Fitting a Minibinder to a Bacterial DUF86 Protein

How does a binder settle on a surface where greasy and charged side chains lie side by side? Covering nonpolar atoms pays, but stripping water from a charge costs something unless a partner takes its place. That is the problem posed by our target, a bacterial DUF86 domain-containing protein.

The target sequence: MVIANLNTARVLELLRFIEACLKELKPFSTVSVGEFLRDKKNPPFVESYLRRALEAVFDIGRHILAKTYGFKEIEYKVIAKELGERGIISRELSDTLYVMAGYRNRMVHFYREITPEELYSIAINNLKDFETFTKEIAVFVKSYEGKRVKK

The starting binder, 91 residues long: MNVEDVKKIAQKALEAFEAGKKDEALLTLANLQLAMRRQTDSEELRRQIYETFRKAYEAIKSNDPKAREKLKKYLAQIIELQRKIEELLAQ

Backbone model:
């Protein structure tokens, strides 16, 4: 039961990266969908920052699972479920991440499954899900570090 | 969310469009698209949601004299997609 080699500095750096992505996206909450759509650069801008934020979320999850449980799964939906089952994040957030795993696949535009209008809706309605993730991971990191000190 | 909820939201989008409030109609449908998409992992239903909403947005944004009739057609298809989602969830 040795939790060796969890790089908490890397986790915190990735959390800061997620927060930076969210900072780029938040101004769209004051922009109408029509205004958003008139600038053709806005949809790829939002797609890029959402995708990068999602990738960082799952990089954190993969790192924690690998270092604390020897888990080597790379599929995002499995990472989301395992984080919840192992109590690293709440069950509610685990279910949300499972849905968000599907967003990342759509955002790479491989199958053209996301419209600019839906992308706008995610940007103005769902940034809170990323914020919840960063909060719960920060709590996990504090708890992990507290257990190491008591040792 | 059920078929009756989707009907009400579709009606709100149509009323906004008829009132010349294109941004309101677009936002109403964008939020509906996201909510419907979340209800299913079916690739086929997700593809149909994508294409049907895409066509609805194009109708709203166009200056086509037939835009209203096209929008009504696509809103009816959106309502039918919700029925299909509910049928799949009931399995």
């Amino acid at each position: 039961m040795v939790i060796a080699n969890l790089n908490t500095a890397r986790v915190l750096e990735l959390l800061r990266f997620i927060e930076a992505c969210l900072k780029e996206l938040k101004p769209f909450s004051t922009v109408s969908v029509g205004e958003f759509l008139r600038d053709k650069k806005n949809p790829p801008f939002v797609e890029s920052y959402l995708r990068r934020a999602l990738e960082a979320v799952f990089d954190i999850g993969r790192h924690i699972l690998a270092k604390t449980y020897g888990f080597k799964e790379i599929e995002y939906k499995v990472i989301a479920k395992e984080l919840g089952e192992r109590g690293i994040i709440s069950r509610e957030l685990s279910d949300t991440l499972y849905v968000m795993a599907g967003y990342r696949n759509r955002m790479v535009h491989f199958y053209r499954e996301i419209t600019p209008e839906e992308l706008y809706s995610i940007a103005i309605n769902n940034l809170k899900d990323f914020e919840t993730f960063t909060k719960e991971i920060a709590v996990f990191v504090k708890s992990y570090e507290g257990k190491r000190v008591k040792k | 969310m059920n078929v009756e909820d989707v009907k009400k939201i579709a009606q709100k989008a149509l009323e906004a469009f008829e009132a010349g409030k294109k941004d309101e109609a677009l936002l109403t449908l964008a939020n509906l698209q996201l909510a419907m998409r979340r209800q299913t992992d079916s690739e086929e239903l997700r593809r149909q949601i994508y294409e049907t909403f895409r066509k609805a947005y194009e109708a709203i944004k166009s200056n086509d004299p037939k835009a209203r009739e096209k929008l009504k057609k696509y809103l009816a298809q959106i309502i039918e997609l919700q029925r299909k989602i509910e049928e799949l969830l009931a399995q």

The binder meets the target mainly through its second and third helices. Every structure and binding outcome here comes from computation, not measurement. Each trial alters the working design, the best so far, and is judged against it.

We begin on helix 2, where the binder's Leu34 nestles among the target's Tyr103, Glu118, Ser121 and Ile122. L34D: keep or toss?

Prediction: Toss; binding worsens greatly, and no reliable pose emerges. Aspartate probably fails by putting a negative charge in a partly nonpolar pocket beside Glu118.

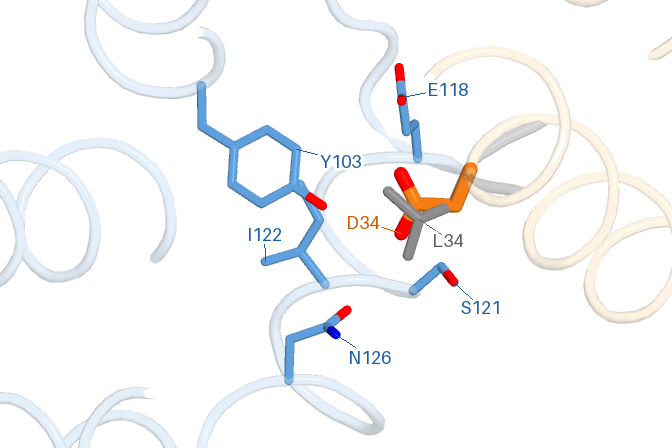
L34D near the target's Tyr103, Glu118 and Ile122, with the old side chain gray, the new one orange and target residues blue. Only one of the repeated predictions is pictured each time, with dashes for its possible hydrogen bonds; the description keeps to bonds found in a majority of the models.

Earlier on that helix, the binder's Leu26 rests against the target's Val33. Does the L26Y variant hold on more tightly?

Prediction: Seemingly not; its grip loosens sharply. The model cannot place the binder with confidence, perhaps because the ring outgrows the space that leucine fills.

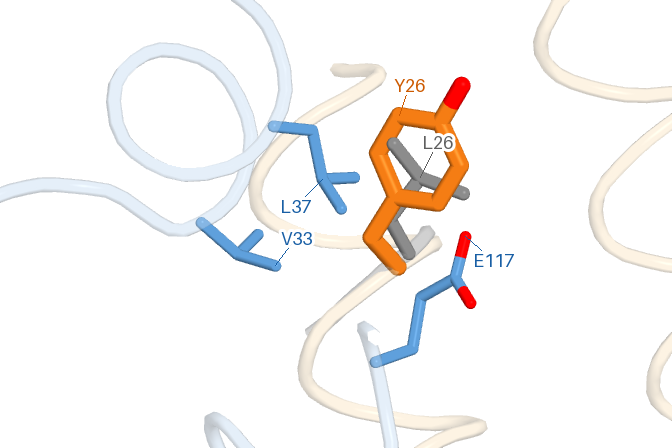
L26Y with the target's Val33, Leu37 and Glu117.

On helix 3, the binder's Tyr57 lies over the target's Thr115 and Glu117. What does Y57K do to the strength of the complex?

Prediction: Weakens it greatly, leaving no dependable pose. Lysine might seem a natural partner for glutamate, but a flexible, charged chain is probably a poor substitute for the ring's nonpolar surface.

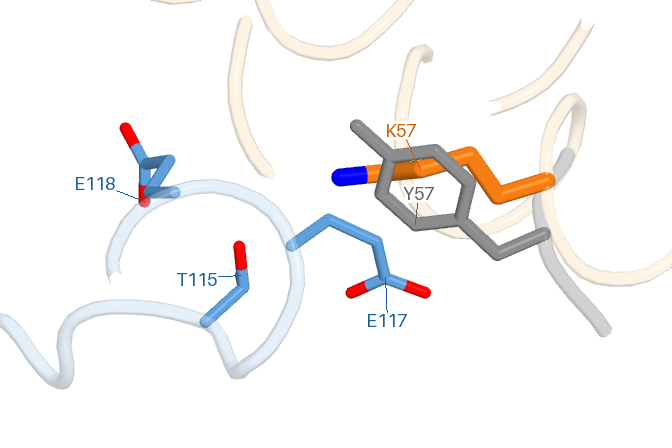
Y57K with the target's Thr115, Glu117 and Glu118.

The binder's Arg38, on helix 2, touches the target's Val99 and hydrogen-bonds to its Tyr103 and Asn126. Briefly: R38L and binding?

Prediction: Little effect. Leucine packs against Val99 and Tyr103, which suggests that the hydrogen bonds are dispensable or that packing makes up for them. Arginine stays for now.

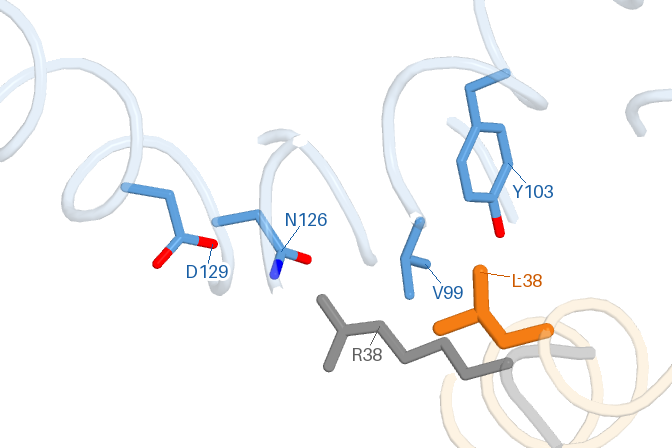
R38L with the target's Val99, Tyr103 and Asn126.

Also on helix 2, the binder's Gln33 touches and hydrogen-bonds to the target's Thr115 and Glu118. True or false: with Q33R, the binder no longer binds as well as the working design.

Prediction: True, it binds less well. Arginine forms a salt bridge with Glu118 and a hydrogen bond to the backbone of the target's Glu113, but the bridge from the binder's Asp41 to the target's Lys77 disappears. The longer side chain may disturb the wider fit.

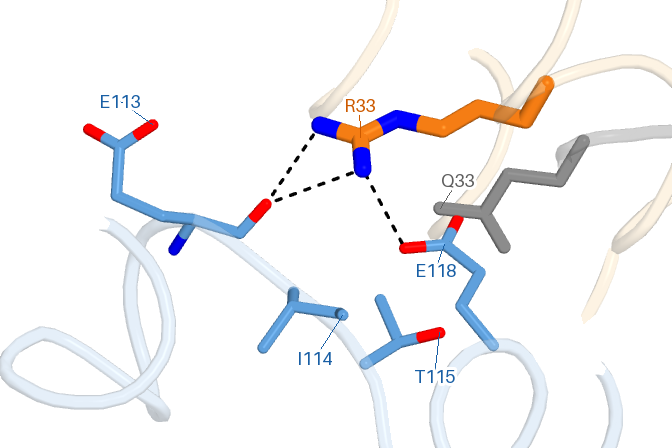
Q33R with the target's Glu113, Thr115 and Glu118.

Take the same Gln33, lying against the target's Thr115 and Glu118. Is Q33S an upgrade or a downgrade?

Prediction: A large upgrade, and it enters the working design. Serine gives up Thr115 but still touches and hydrogen-bonds to Glu118, and the binder's Leu27 gains the target's Ser121 and Ile124. Arginine brought those Leu27 contacts too, so they cannot be the whole explanation. A short side chain probably satisfies Glu118 with less crowding.

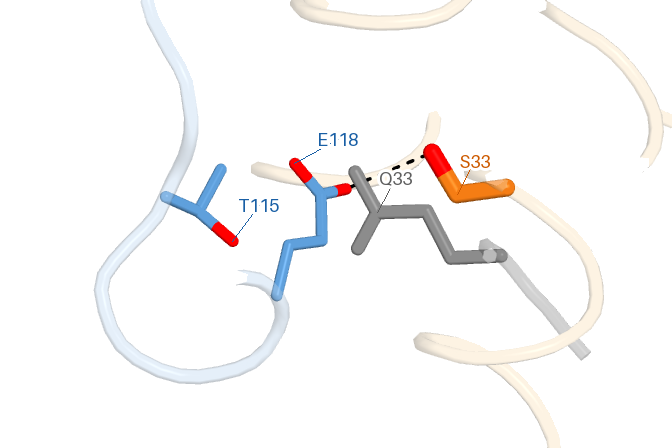
Q33S with the target's Thr115 and Glu118.

One helical turn away, the binder's Ala30 now sits against the target's Glu117 and Glu118. A30Y: keep or toss?

Prediction: Toss; binding is far worse. The binder adopts a different pose, with the tyrosine touching the target's Thr96, Val99 and Asn126 and hydrogen-bonding to Asn126 and Asp129. The original arrangement probably has no room for a ring.

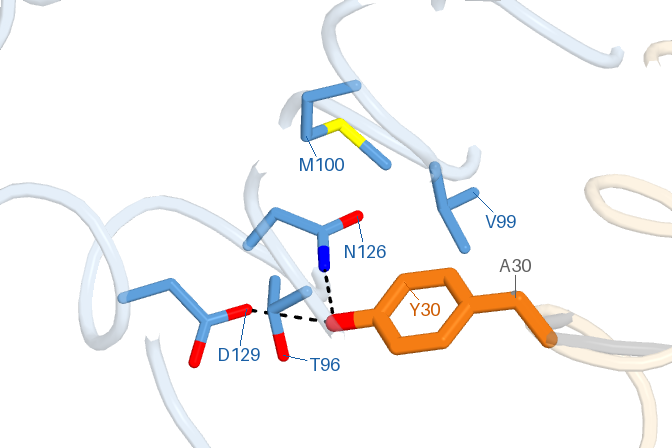
A30Y in superimposed models, with the target's Thr96, Val99, Asn126 and Asp129.

With Ser33 in place, the binder's Tyr57 covers the target's Thr115, Glu117 and Glu118, and hydrogen-bonds to the last. In this setting, does the Y57K variant hold on more tightly?

Prediction: Seemingly not; its grip is much looser, again without a trustworthy pose. Even with acids nearby, a positive charge apparently cannot replace the lost packing.

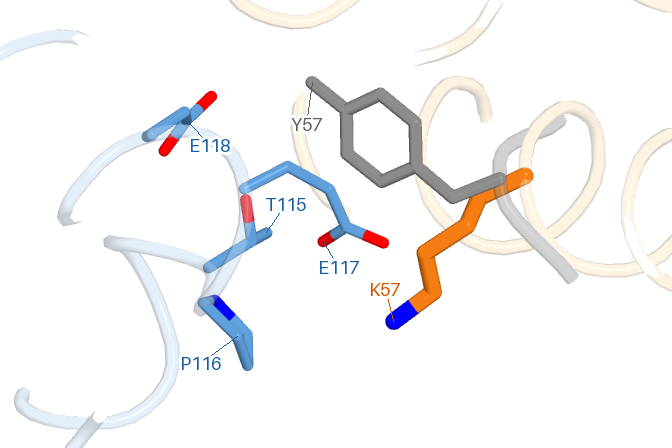
Y57K with the target's Thr115, Pro116, Glu117 and Glu118.

The binder's Tyr50, on helix 3, lies along the target loop formed by Glu113, Ile114 and Thr115. What does Y50F do to the strength of the complex?

Prediction: Nothing notable. Phenylalanine keeps those contacts and also reaches the target's Arg112, so the hydroxyl seems to add little. The working design retains tyrosine.

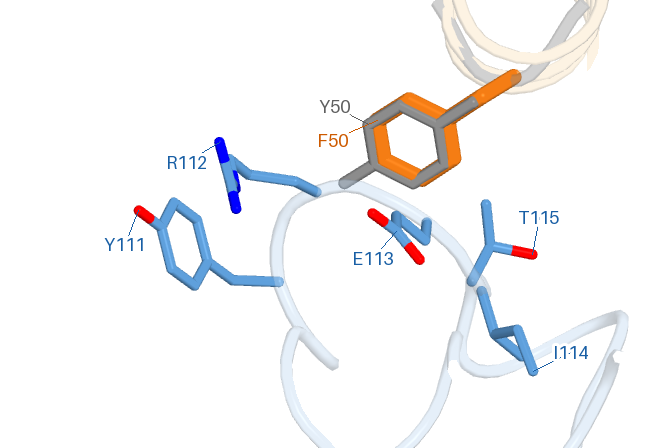
Y50F beside the target's loop from Tyr111 to Thr115.

Return to the binder's Tyr57, over the target's Thr115, Glu117 and Glu118. Briefly: Y57L and binding?

Prediction: No real effect, so tyrosine stays. Leucine loses Glu118 but still covers Thr115 and Glu117. Nonpolar bulk therefore seems to matter more here than aromaticity or the hydrogen bond.

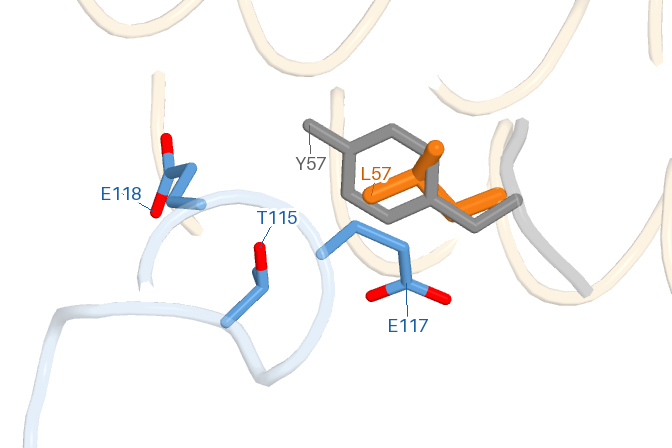
Y57L with the target's Thr115, Glu117 and Glu118.

Consider the binder's Ala30 again, against the target's Glu117 and Glu118. True or false: with A30S, the binder no longer binds as well as the working design.

Prediction: False; it binds about as well. Serene is not required of the fit, only room: serine keeps both contacts and hydrogen-bonds to the target's Ser121, while the binder's Leu27 loses touch with that residue. Small size is probably what counts, and alanine remains.

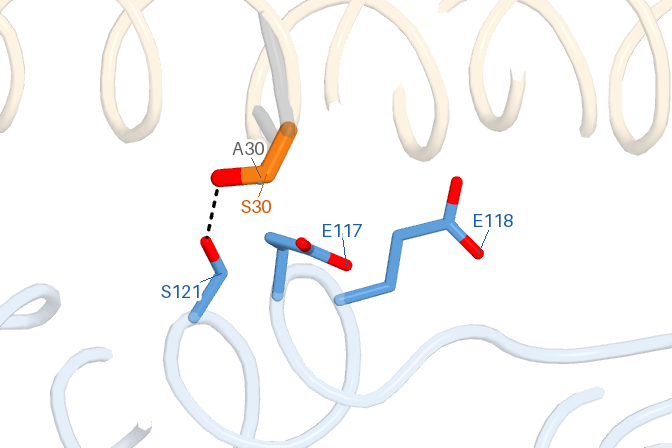
A30S with the target's Glu117, Glu118 and Ser121.

On helix 2, the binder's Arg37 forms a salt bridge with the target's Glu118 and hydrogen-bonds to its Glu113 backbone, while pressing against the target's Arg106. Is R37Q an upgrade or a downgrade?

Prediction: An upgrade, and we carry it forward. Glutamine gives up the links to both glutamates but touches and hydrogen-bonds to Arg106. Replacing a like-charge neighbor with a neutral partner is likely worth more than the lost bridge.

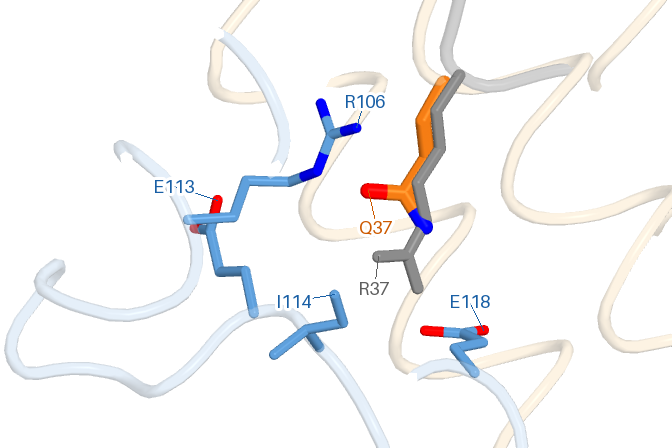
R37Q with the target's Arg106, Glu113 and Glu118.

The binder's Tyr57 still spans the target's Thr115, Glu117 and Glu118. Y57T: keep or toss?

Prediction: Toss; binding worsens. Threonine reaches only Glu117, although the binder's Gln37 picks up a hydrogen bond to Glu118. Unlike tyrosine and leucine, it seems too short to cover Thr115 as well.

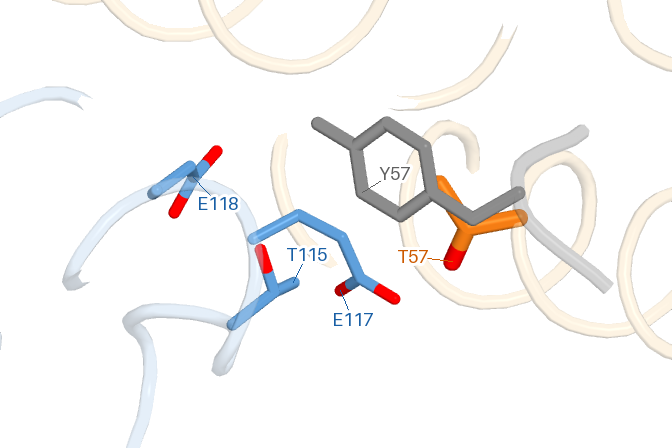
Y57T with the target's Thr115, Glu117 and Glu118.

The binder's Arg38 now touches only the target's Val99, while its Arg46, on helix 3, sits near the target's positively charged Lys77 and Arg106. Does the variant with both R38A and R46Q hold on more tightly?

Prediction: Seemingly yes, and both changes join the working design. Alanine still meets Val99, and glutamine only grazes Arg106. Reduced charge repulsion is a plausible reason, but neither change is tried alone, so we cannot divide the credit.

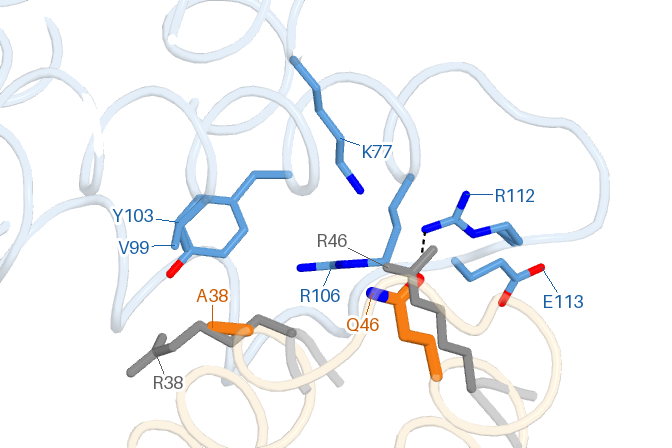
R38A and R46Q with the target's Lys77, Val99, Tyr103 and Arg106.

The binder's Arg47, also on helix 3, has no lasting contact with the target. What does R47E do to the strength of the complex?

Prediction: Nothing notable. Glutamate finds no stable partner either, so this position probably lies too far out for its charge to matter. Arginine stays.

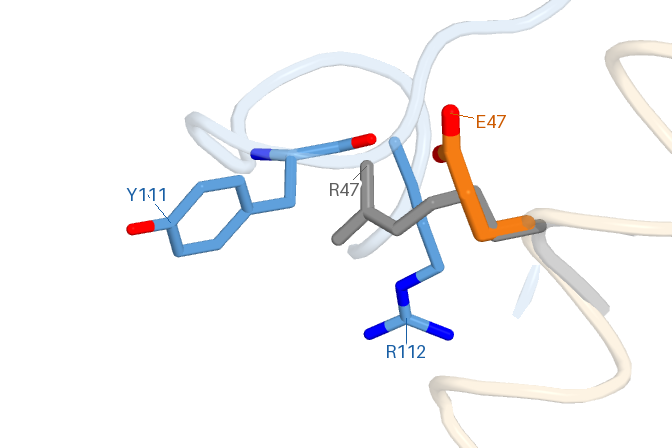
R47E with the target's Tyr111 and Arg112.

The binder's Ala30 and Tyr57 both touch the target's Glu117 and Glu118, and Tyr57 also covers its Thr115. Briefly: A30D together with Y57W, and binding?

Prediction: Impairs it severely, and neither change is kept. In a different pose, aspartate forms a salt bridge with the target's Arg104, while tryptophan makes no consistent contact. An acid facing glutamates could be responsible, or an oversized ring, or both.

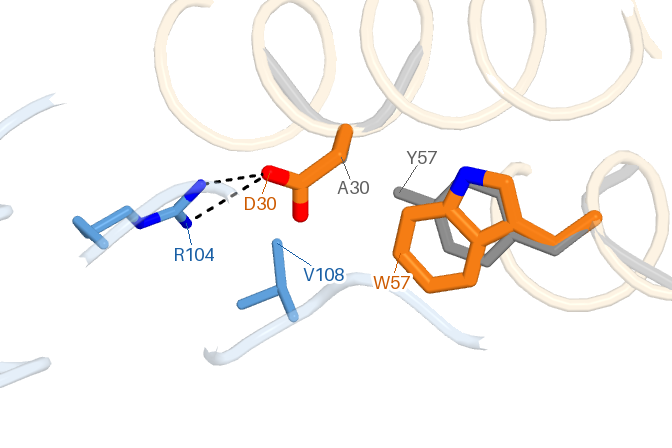
A30D and Y57W in superimposed models, with the target's Arg104 and Val108.

The best design overall thus carries Q33S, R37Q, R38A and R46Q. It is predicted to bind far better than the starting binder, with a confidently modelled interface.

Its sequence: MNVEDVKKIAQKALEAFEAGKKDEALLTLANLSLAMQAQTDSEELQRQIYETFRKAYEAIKSNDPKAREKLKKYLAQIIELQRKIEELLAQ

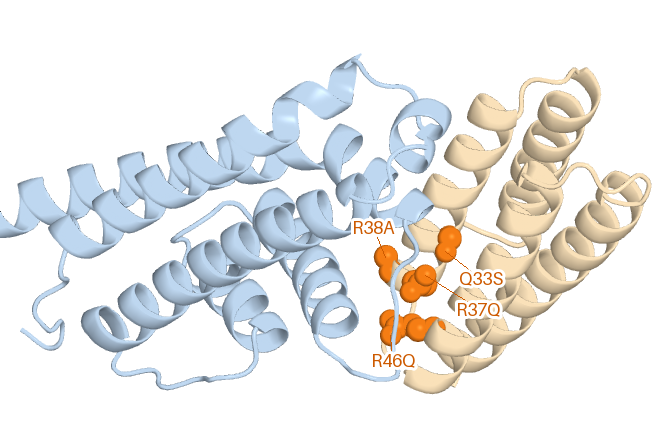
The whole final complex, with the target pale blue, the binder pale orange and side chains that differ from the start shown as orange spheres.

So what does this target want? The predictions favor nonpolar packing by the binder's Leu26 against the target's Val33, and by its Leu34 against the target's Tyr103 and Ile122. Binder position 57 calls for tyrosine or leucine over the target's Thr115 and Glu117, and position 50 accepts tyrosine or phenylalanine along the neighboring loop.

Facing the target's Glu117 and Glu118, the predictions favor small binder residues: alanine or serine at 30, and serine at 33. Near the target's Arg106, they favor neutral glutamine at 37 and, as a pair, alanine at 38 with glutamine at 46. The final model also retains salt bridges from the binder's Asp41 and Lys61 to the target's Lys77 and Glu117, respectively, though no trial changes those residues.

The predictions argue against tyrosine at binder positions 26 and 30, aspartate at 34, lysine or threonine at 57, and arginine at 33 or 37. On this surface, a side chain's fit and all its charged neighbors appear to matter more than any one salt bridge.